A methionine on a helix, with a leucine one turn along, marks the site we are looking at. It belongs to the phosphocarrier protein HPr from an unclassified Porticoccaceae bacterium, and our binder is a nanobody.

Here is the target: MIYCQLDIINKLGLHARAATKLASTAGRFGCTIRTGKQEPLVDAKSVMSLMLMAASKGTSLVFEFDGEDEQEAQAAISELLADYFGEDE

Here is the starting nanobody: QLQLVESGGGLVQAGGSLRLSCTASGSTYVMGWFRQGPGKEREFVASITVSSGSTYYADSVKGRFTISRDNAKNTLYLQMNSLKSEDTAVYYCAALFLLDSGGLEDHWGKGTRVTVSS

Predicted starting complex, target first:
């Protein structure tokens, strides 16, 4: 199990497109991935749960990775958020 | 047993207003509205976090739609003003229910139809 905090740094935050990219990236991995501002954490593979959470720029999200590919999942999601979800800003 | 029941949809002329309602059968962590227009994918409209009251809107509805909640009635509202033909869709209530176990369970309503005529 890996437990870490990652920051939302893109200008628009965890809006529809960003939430979709996060869920699809998380879905590539078999491990359980959960995230949120605080407990209870939501399923990071669910676009509905991520969009309903609606995290803005400057939000620090807790991530929980639990499974065989948890290290790979953490690396991929860390890169996605650090890359502004592939957005220019 | 967990249920979301929408109401308030109907036919309205462009420029008009409608108010949608959604009653939840259990404790919720966050509630929101999605919609699916003809030939389109389901899209996010608005959400509200139950404990904080924080609200979020899609860009296409900002300034025209207002999400709110009556905690005593466990009821979510969407006030839709200045309606456009592009707002024609089935509107779905969505929620993350807070279970006694401390877990969350996502649930969709069956939807309510909004038709905006010119």
């Amino acid at each position: 199990m890996i437990y870490c905090q990652l920051d939302i740094i893109n200008k628009l935050g965890l809006h529809a497109r960003a939430a979709t990219k996060l869920a699809s990236t998380a879905g590539r991995f078999g491990c359980t991935i959960r995230t949120g501002k605080q407990e209870p954490l939501v399923d990071a593979k669910s676009v509905m749960s991520l969009m309903l959470m609606a995290a803005s720029k400057g939000t620090s999200l807790v991530f929980e990775f639990d499974g065989e590919d948890e290290q790979e999942a953490q690396a991929a999601i860390s890169e996605l958020l650090a890359d502004y979800f592939g957005e220019d800003e | 047993q967990l249920q979301l029941v929408e109401s308030g949809g109907g036919l309205v002329q462009a420029g008009g207003s409608l108010r949608l309602s959604c009653t939840a059968s259990g404790s919720t962590y966050v509630m929101g509205w999605f919609r699916q227009g003809p030939g389109k994918e389901r899209e996010f409209v608005a959400s509200i976090t139950v404990s904080s009251g924080s609200t979020y809107y899609a860009d296409s509805v900002k300034g025209r739609f207002t999400i709110s909640r009556d905690n005593a009635k466990n009821t979510l509202y969407l006030q839709m003003n200045s309606l456009k033909s592009e707002d024609t869709a089935v509107y779905y209530c969505a929620a993350l229910f807070l279970l006694d176990s401390g877990g969350l369970e996502d649930h969709w309503g069956k939807g309510t139809r909004v038709t905006v005529s010119s």

Every structure and every shift in binding here is a prediction, with no measurement behind it. Numbering runs sequentially along each chain, not by an antibody scheme, and all changes are in the binder.

At the start, the target's Met48 meets the binder's Phe34, Ala94, Asp106 and Trp108, while the target's Leu52 meets the binder's Val30, Phe34, Ser47 and Leu96. The binder's Tyr29 and Leu104 rest against Pro40 in a target loop.

We begin with Tyr56 to Asp and Gly102 to Tyr. Following these changes, predicted binding is essentially unaltered. Aspartate lies against the target's Ala54 as the ring did, and the new tyrosine finds no lasting partner where glycine grazed the target's Pro40. The starting sequence remains our working design.

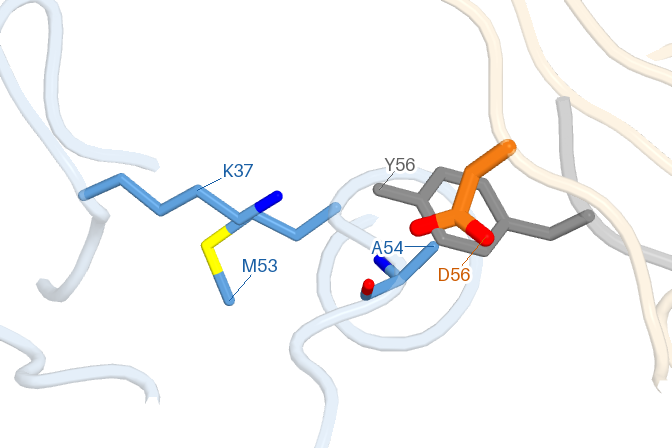
Tyr56 to Asp near the target's Lys37, Met53 and Ala54, with the old side chain gray, the new one orange and target residues blue. Each close-up shows one of several predicted models, with close polar atoms joined by dashes; the text follows the consensus of the predictions, so the two can differ.

For Asp106 to Trp with His107 to Ile, the computed effect on binding is strongly unfavorable. The aspartate sat against the target's Met48, which the histidine only brushed, and the mutant cannot be placed reliably. A bulky indole may crowd this spot, but either change could be responsible.

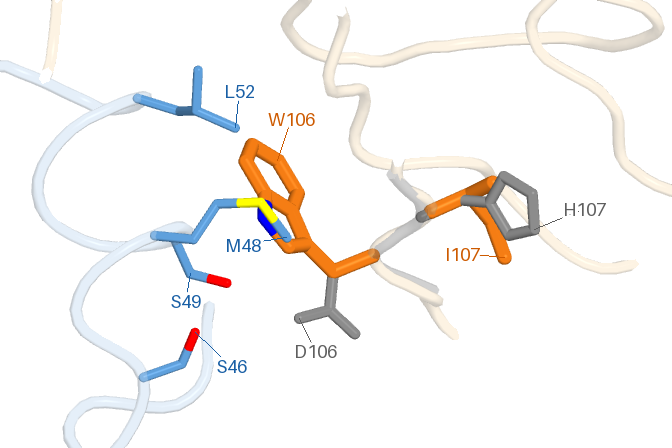
Asp106 to Trp and His107 to Ile, laid onto the earlier pose beside the target's Ser46, Met48, Ser49 and Leu52.

The mutant with Tyr56 to Leu and Leu96 to Ile is expected to keep roughly the affinity of the working design. Position 56 still meets the target's Ala54, and position 96 its Ser49 and Leu52. The same partners get slightly different hydrophobic shapes, and we do not adopt the pair.

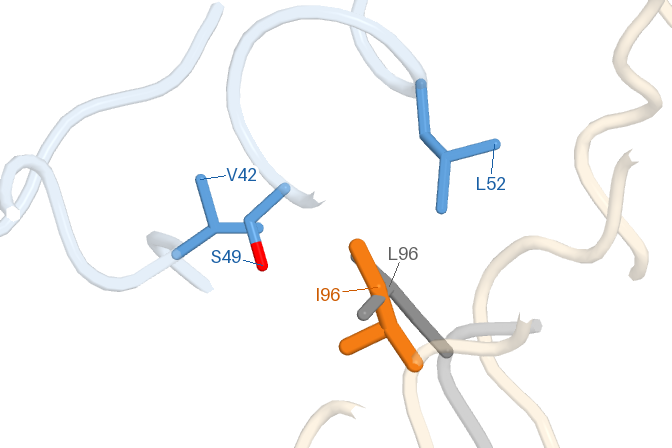
Leu96 to Ile, with the target's Val42, Ser49 and Leu52.

If the binder takes on Leu96 to Ile and Leu98 to Tyr, its modelled engagement with the target is enhanced. Isoleucine keeps the contacts with the target's Ser49 and Leu52. Leu98 had no steady partner, whereas tyrosine just reaches the target's Pro40. Aromatic rings often sit well against proline, which may help, although Tyr98 is not tested alone. Both changes enter the working design.

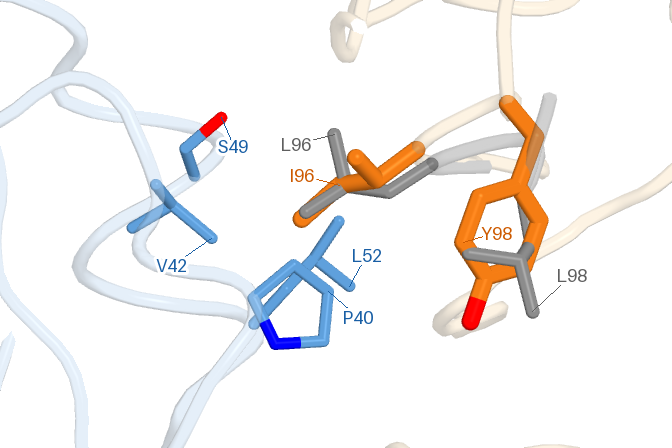
Leu96 to Ile and Leu98 to Tyr, with the target's Pro40, Val42, Ser49 and Leu52.

In silico, the affinity of the mutant with Ala95 to Trp and Asp106 to Leu declines steeply, and no dependable complex emerges. In the working design, Ala95 skims the target's Met48 and Leu52, while Asp106 now hydrogen-bonds to the target's Ser46 and Ser49. A leucine side chain cannot make those bonds, and tryptophan may not fit alanine's space.

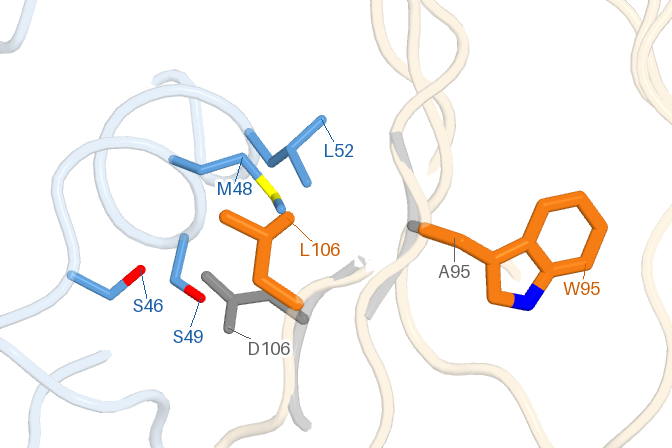
Asp106 to Leu and Ala95 to Trp, laid onto the earlier pose beside the target's Ser46, Met48, Ser49 and Leu52.

Following Tyr29 to Asn, predicted binding is greatly reduced. The tyrosine lies against the target's Pro40 and Val42 and hydrogen-bonds to that proline's backbone. With asparagine, the binder's placement becomes uncertain. Its amide can form hydrogen bonds, but it probably lacks the reach and broad surface to hold this loop.

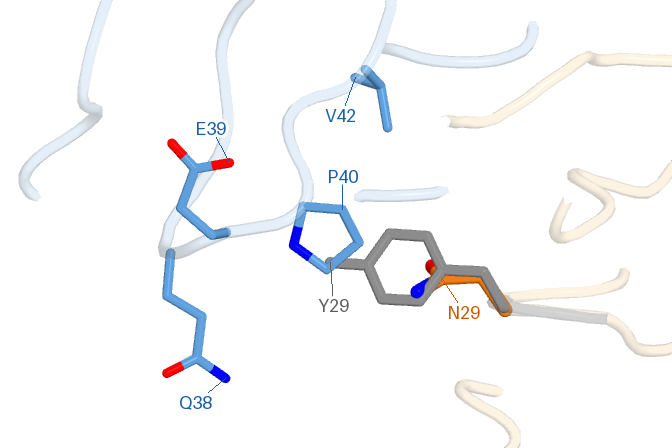
Tyr29 to Asn, with the target's Gln38, Glu39, Pro40 and Val42.

Ile96 to Gly with Asp106 to Glu has a very unfavorable computed effect, leaving no trustworthy pose. Glycine removes the side chain that covered the target's Ser49 and Leu52. Glutamate keeps the charge but carries it farther out, perhaps overshooting the target's serines. We cannot separate the two effects.

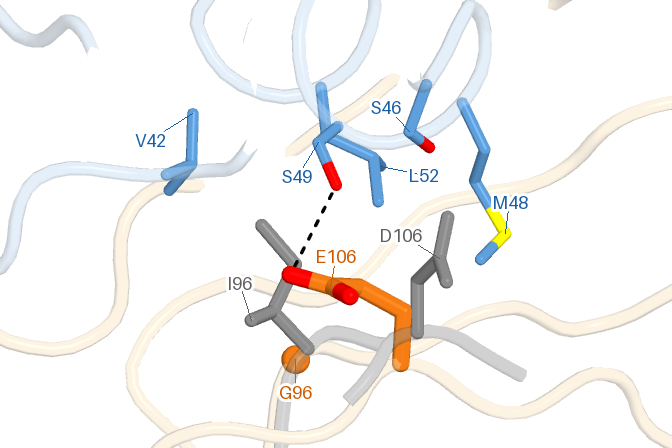
Asp106 to Glu and Ile96 to Gly, with the target's Ser46, Met48, Ser49 and Leu52.

The Val30 to Ile mutant is predicted to gain affinity. Both side chains rest on the target's Leu52. Isoleucine keeps valine's branching and adds one carbon, so it plausibly fills the space beside that leucine more snugly. This change joins Ile96 and Tyr98 in the working design.

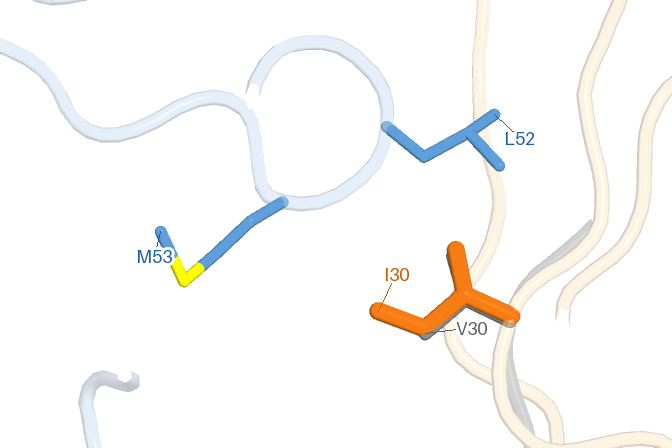
Val30 to Ile, with the target's Leu52 and Met53.

If the binder takes on Tyr29 to Lys and Ile96 to Met, its engagement is expected to be badly impaired. The mutant has no convincing placement, so we reason from the old contacts. Lysine gives up the ring on the target's Pro40 and Val42, while flexible methionine replaces a compact branch against its Ser49 and Leu52.

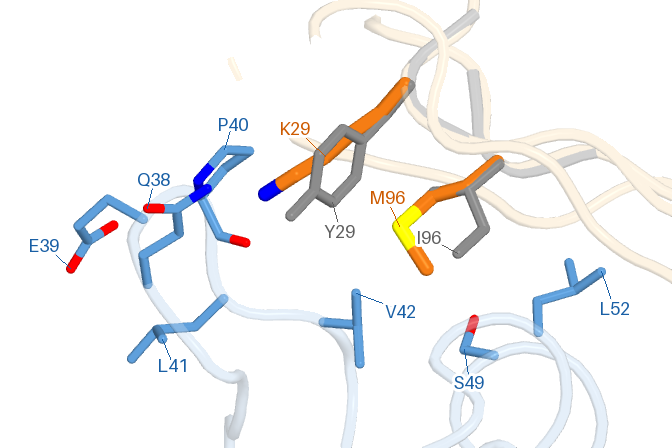
Ile96 to Met and Tyr29 to Lys, laid onto the earlier pose beside the target's Pro40, Val42, Ser49 and Leu52.

In silico, the Tyr29 to Trp mutant's affinity falls far below that of the working design. Tryptophan still covers the target's Pro40 and Val42, but the backbone hydrogen bond is gone. Being aromatic is apparently not enough, and tyrosine's size and hydroxyl may both matter.

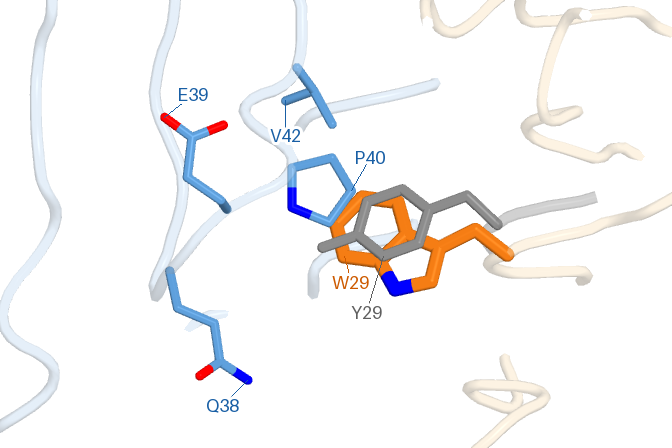
Tyr29 to Trp, with the target's Gln38, Glu39, Pro40 and Val42.

Following Ala95 to Arg, modelled binding drops sharply. Either residue only grazes the target's Met48 and Leu52, so the contacts do not explain this. A long, charged side chain might disturb the nanobody's own structure.

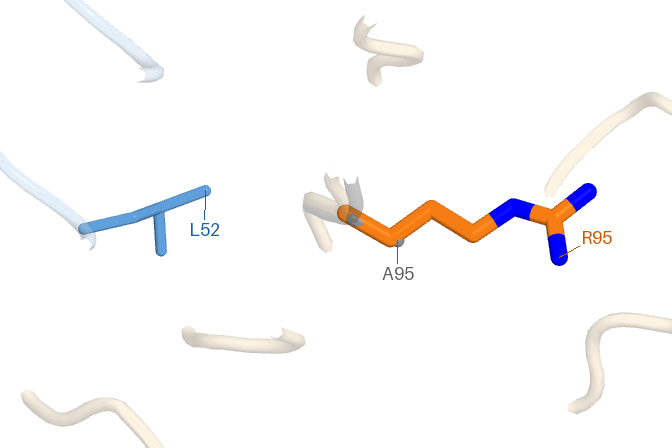
Ala95 to Arg, with the target's Leu52.

For Leu104 to Tyr with Asp106 to Ile, the predicted effect is heavily unfavorable, and the binder sits differently. Position 104 leaves the target's Pro40 and Val42 for its Ala16. Position 106 loses the target's Met48 and the hydrogen bond to its Ser46, landing on its Leu52 instead. These new contacts seem a poor substitute.

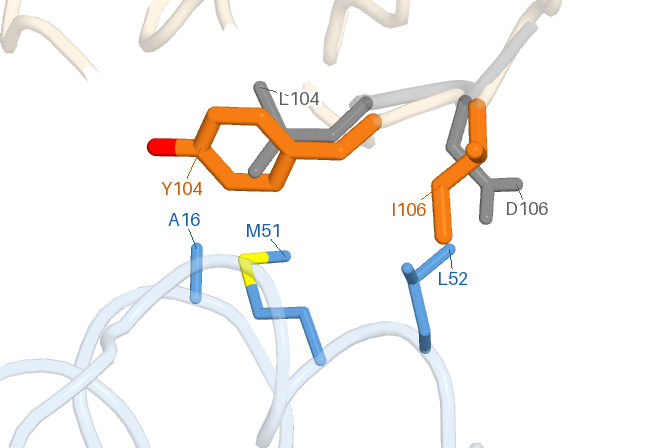
Asp106 to Ile and Leu104 to Tyr, with the old binder laid onto the new pose near the target's Ala16, Met51 and Leu52.

The Ala94 to Trp mutant is expected to lose much of its affinity. Alanine tucks against the target's Met48 and Leu52, whereas tryptophan meets its Ala16 and Met51 in a different binding arrangement. The original fit probably has no room for an indole.

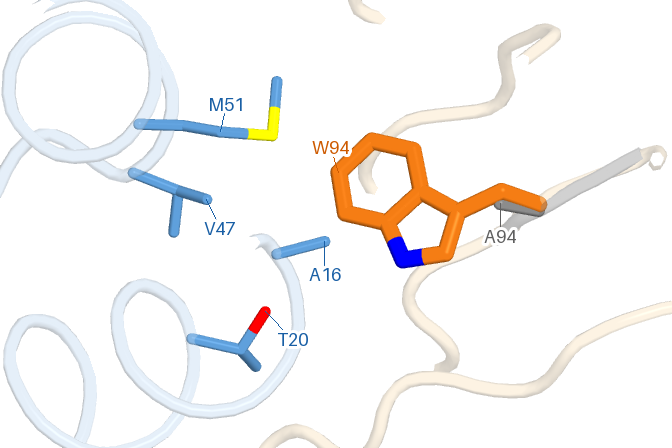
Ala94 to Trp, with the old binder laid onto the new pose near the target's Ala16, Thr20, Val47 and Met51.

If the binder takes on Tyr29 to Ile, its computed engagement is impaired. Isoleucine keeps contact with the target's Pro40 but loses the hydrogen bond and the target's Val42. The binder's Ile96 now reaches that valine, which may be why the loss is milder than with asparagine or tryptophan.

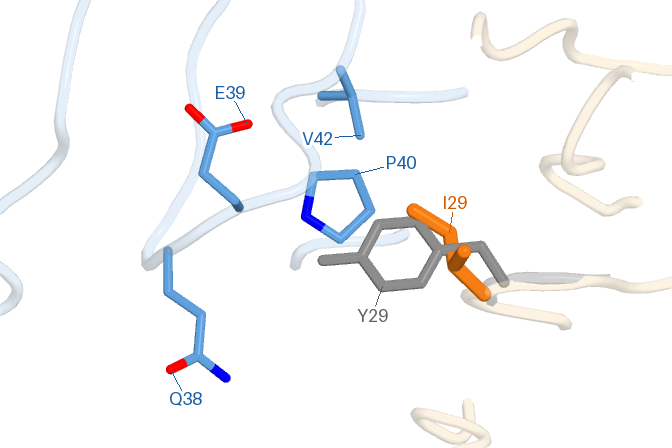
Tyr29 to Ile, with the target's Gln38, Glu39, Pro40 and Val42.

With Tyr56 to Val and Tyr98 to Thr, affinity declines in silico. Valine stays on the target's Ala54 but lacks the hydrogen bond that Tyr56 now makes to the target's Lys37. Tyr98 has settled against the target's Pro40, and threonine holds no contact there. Since position 56 tolerated earlier changes, the missing ring at 98 is the likelier cause, though this pair cannot prove it.

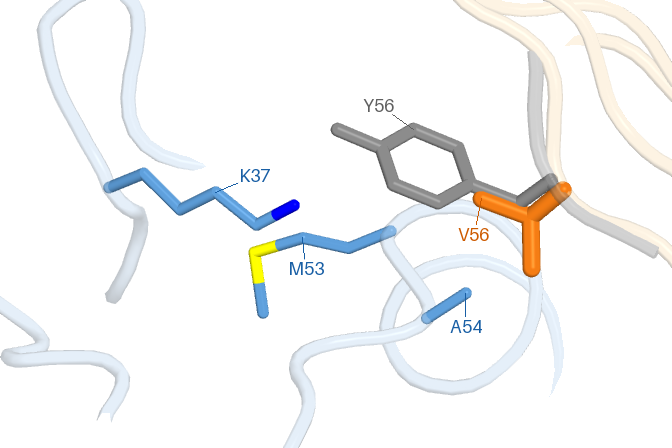
Tyr56 to Val, with the target's Lys37, Met53 and Ala54.

Following Ala94 to Ile, predicted binding is much reduced. The partners remain the target's Met48 and Leu52, so contacts alone give no answer. Taken with the tryptophan result, this suggests a space too tight for a larger side chain, even a hydrophobic one.

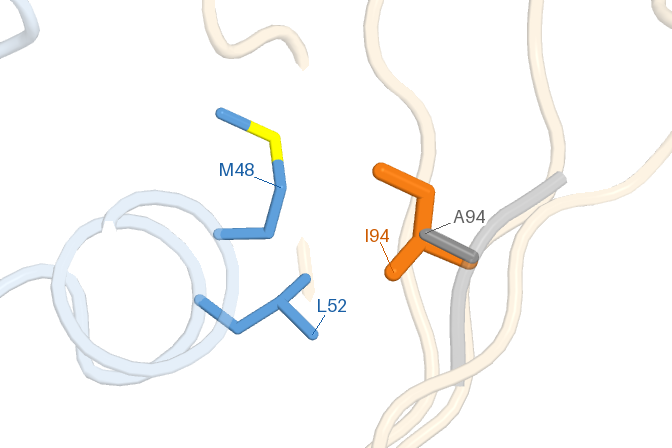
Ala94 to Ile, with the target's Met48 and Leu52.

The computed effect of Tyr29 to Val with Asp106 to Tyr is severely unfavorable, and the complex has no reliable arrangement. The residues that hydrogen-bonded to the target's Pro40 backbone and Ser46 are both replaced, which presumably loosens the hold at two points at once.

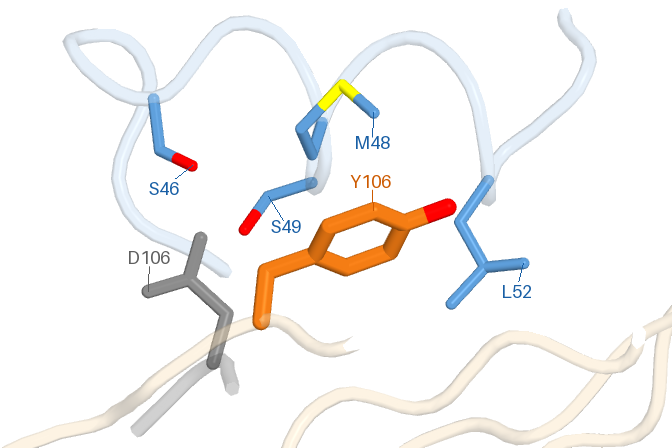
Asp106 to Tyr, with the target's Ser46, Met48, Ser49 and Leu52.

The Tyr56 to Phe mutant is predicted to keep about the same affinity. The ring stays against the target's Ala54, while removing the hydroxyl ends the hydrogen bond to its Lys37. That bond seems to add little, perhaps because water serves the lysine equally well. The working design keeps its tyrosine.

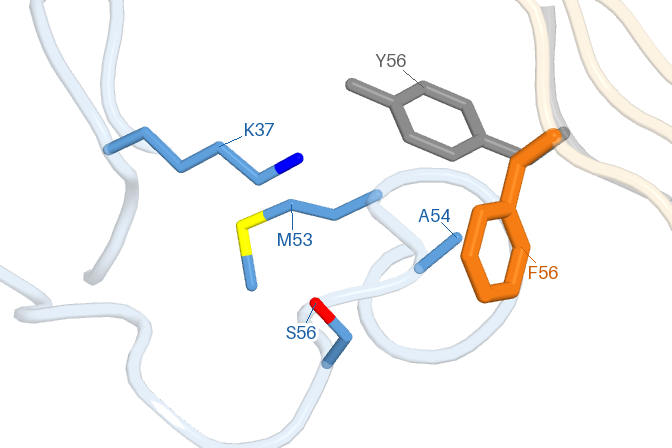
Tyr56 to Phe, with the target's Lys37, Met53, Ala54 and Ser56.

The best design of the series therefore carries Val30 to Ile, Leu96 to Ile and Leu98 to Tyr: QLQLVESGGGLVQAGGSLRLSCTASGSTYIMGWFRQGPGKEREFVASITVSSGSTYYADSVKGRFTISRDNAKNTLYLQMNSLKSEDTAVYYCAAIFYLDSGGLEDHWGKGTRVTVSS

Its predicted binding is far better than that of the start, with moderate confidence in the modelled interface.

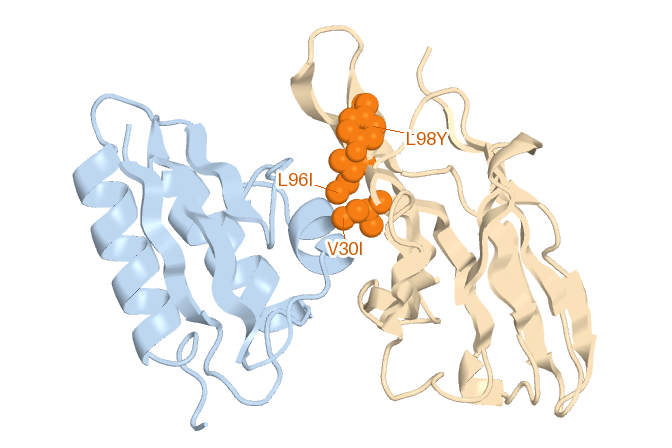
The whole final complex, with the target pale blue, the binder pale orange and the side chains that differ from the start as orange spheres.

So what does this target want? The predictions favor a close hydrophobic fit around its Met48, Met51 and Leu52, supplied by the binder's Ile30, Phe34, Phe44, Ile96 and Trp108, with the binder's Ser47 hydrogen-bonding to the target's Leu52 backbone. Of these, only positions 30 and 96 are varied here. At the target's Pro40 loop, they favor the binder's Tyr29, offering both a ring and a hydrogen bond, supported by Tyr98 and Leu104.

They also favor small alanines at binder positions 94 and 95, and aspartate at 106 beside the target's Ser46, though that aspartate is only ever changed alongside another residue. Binder position 56 is forgiving. What they disfavor is bulk at 94 or 95, replacing Asp106, and every substitute tried for Tyr29.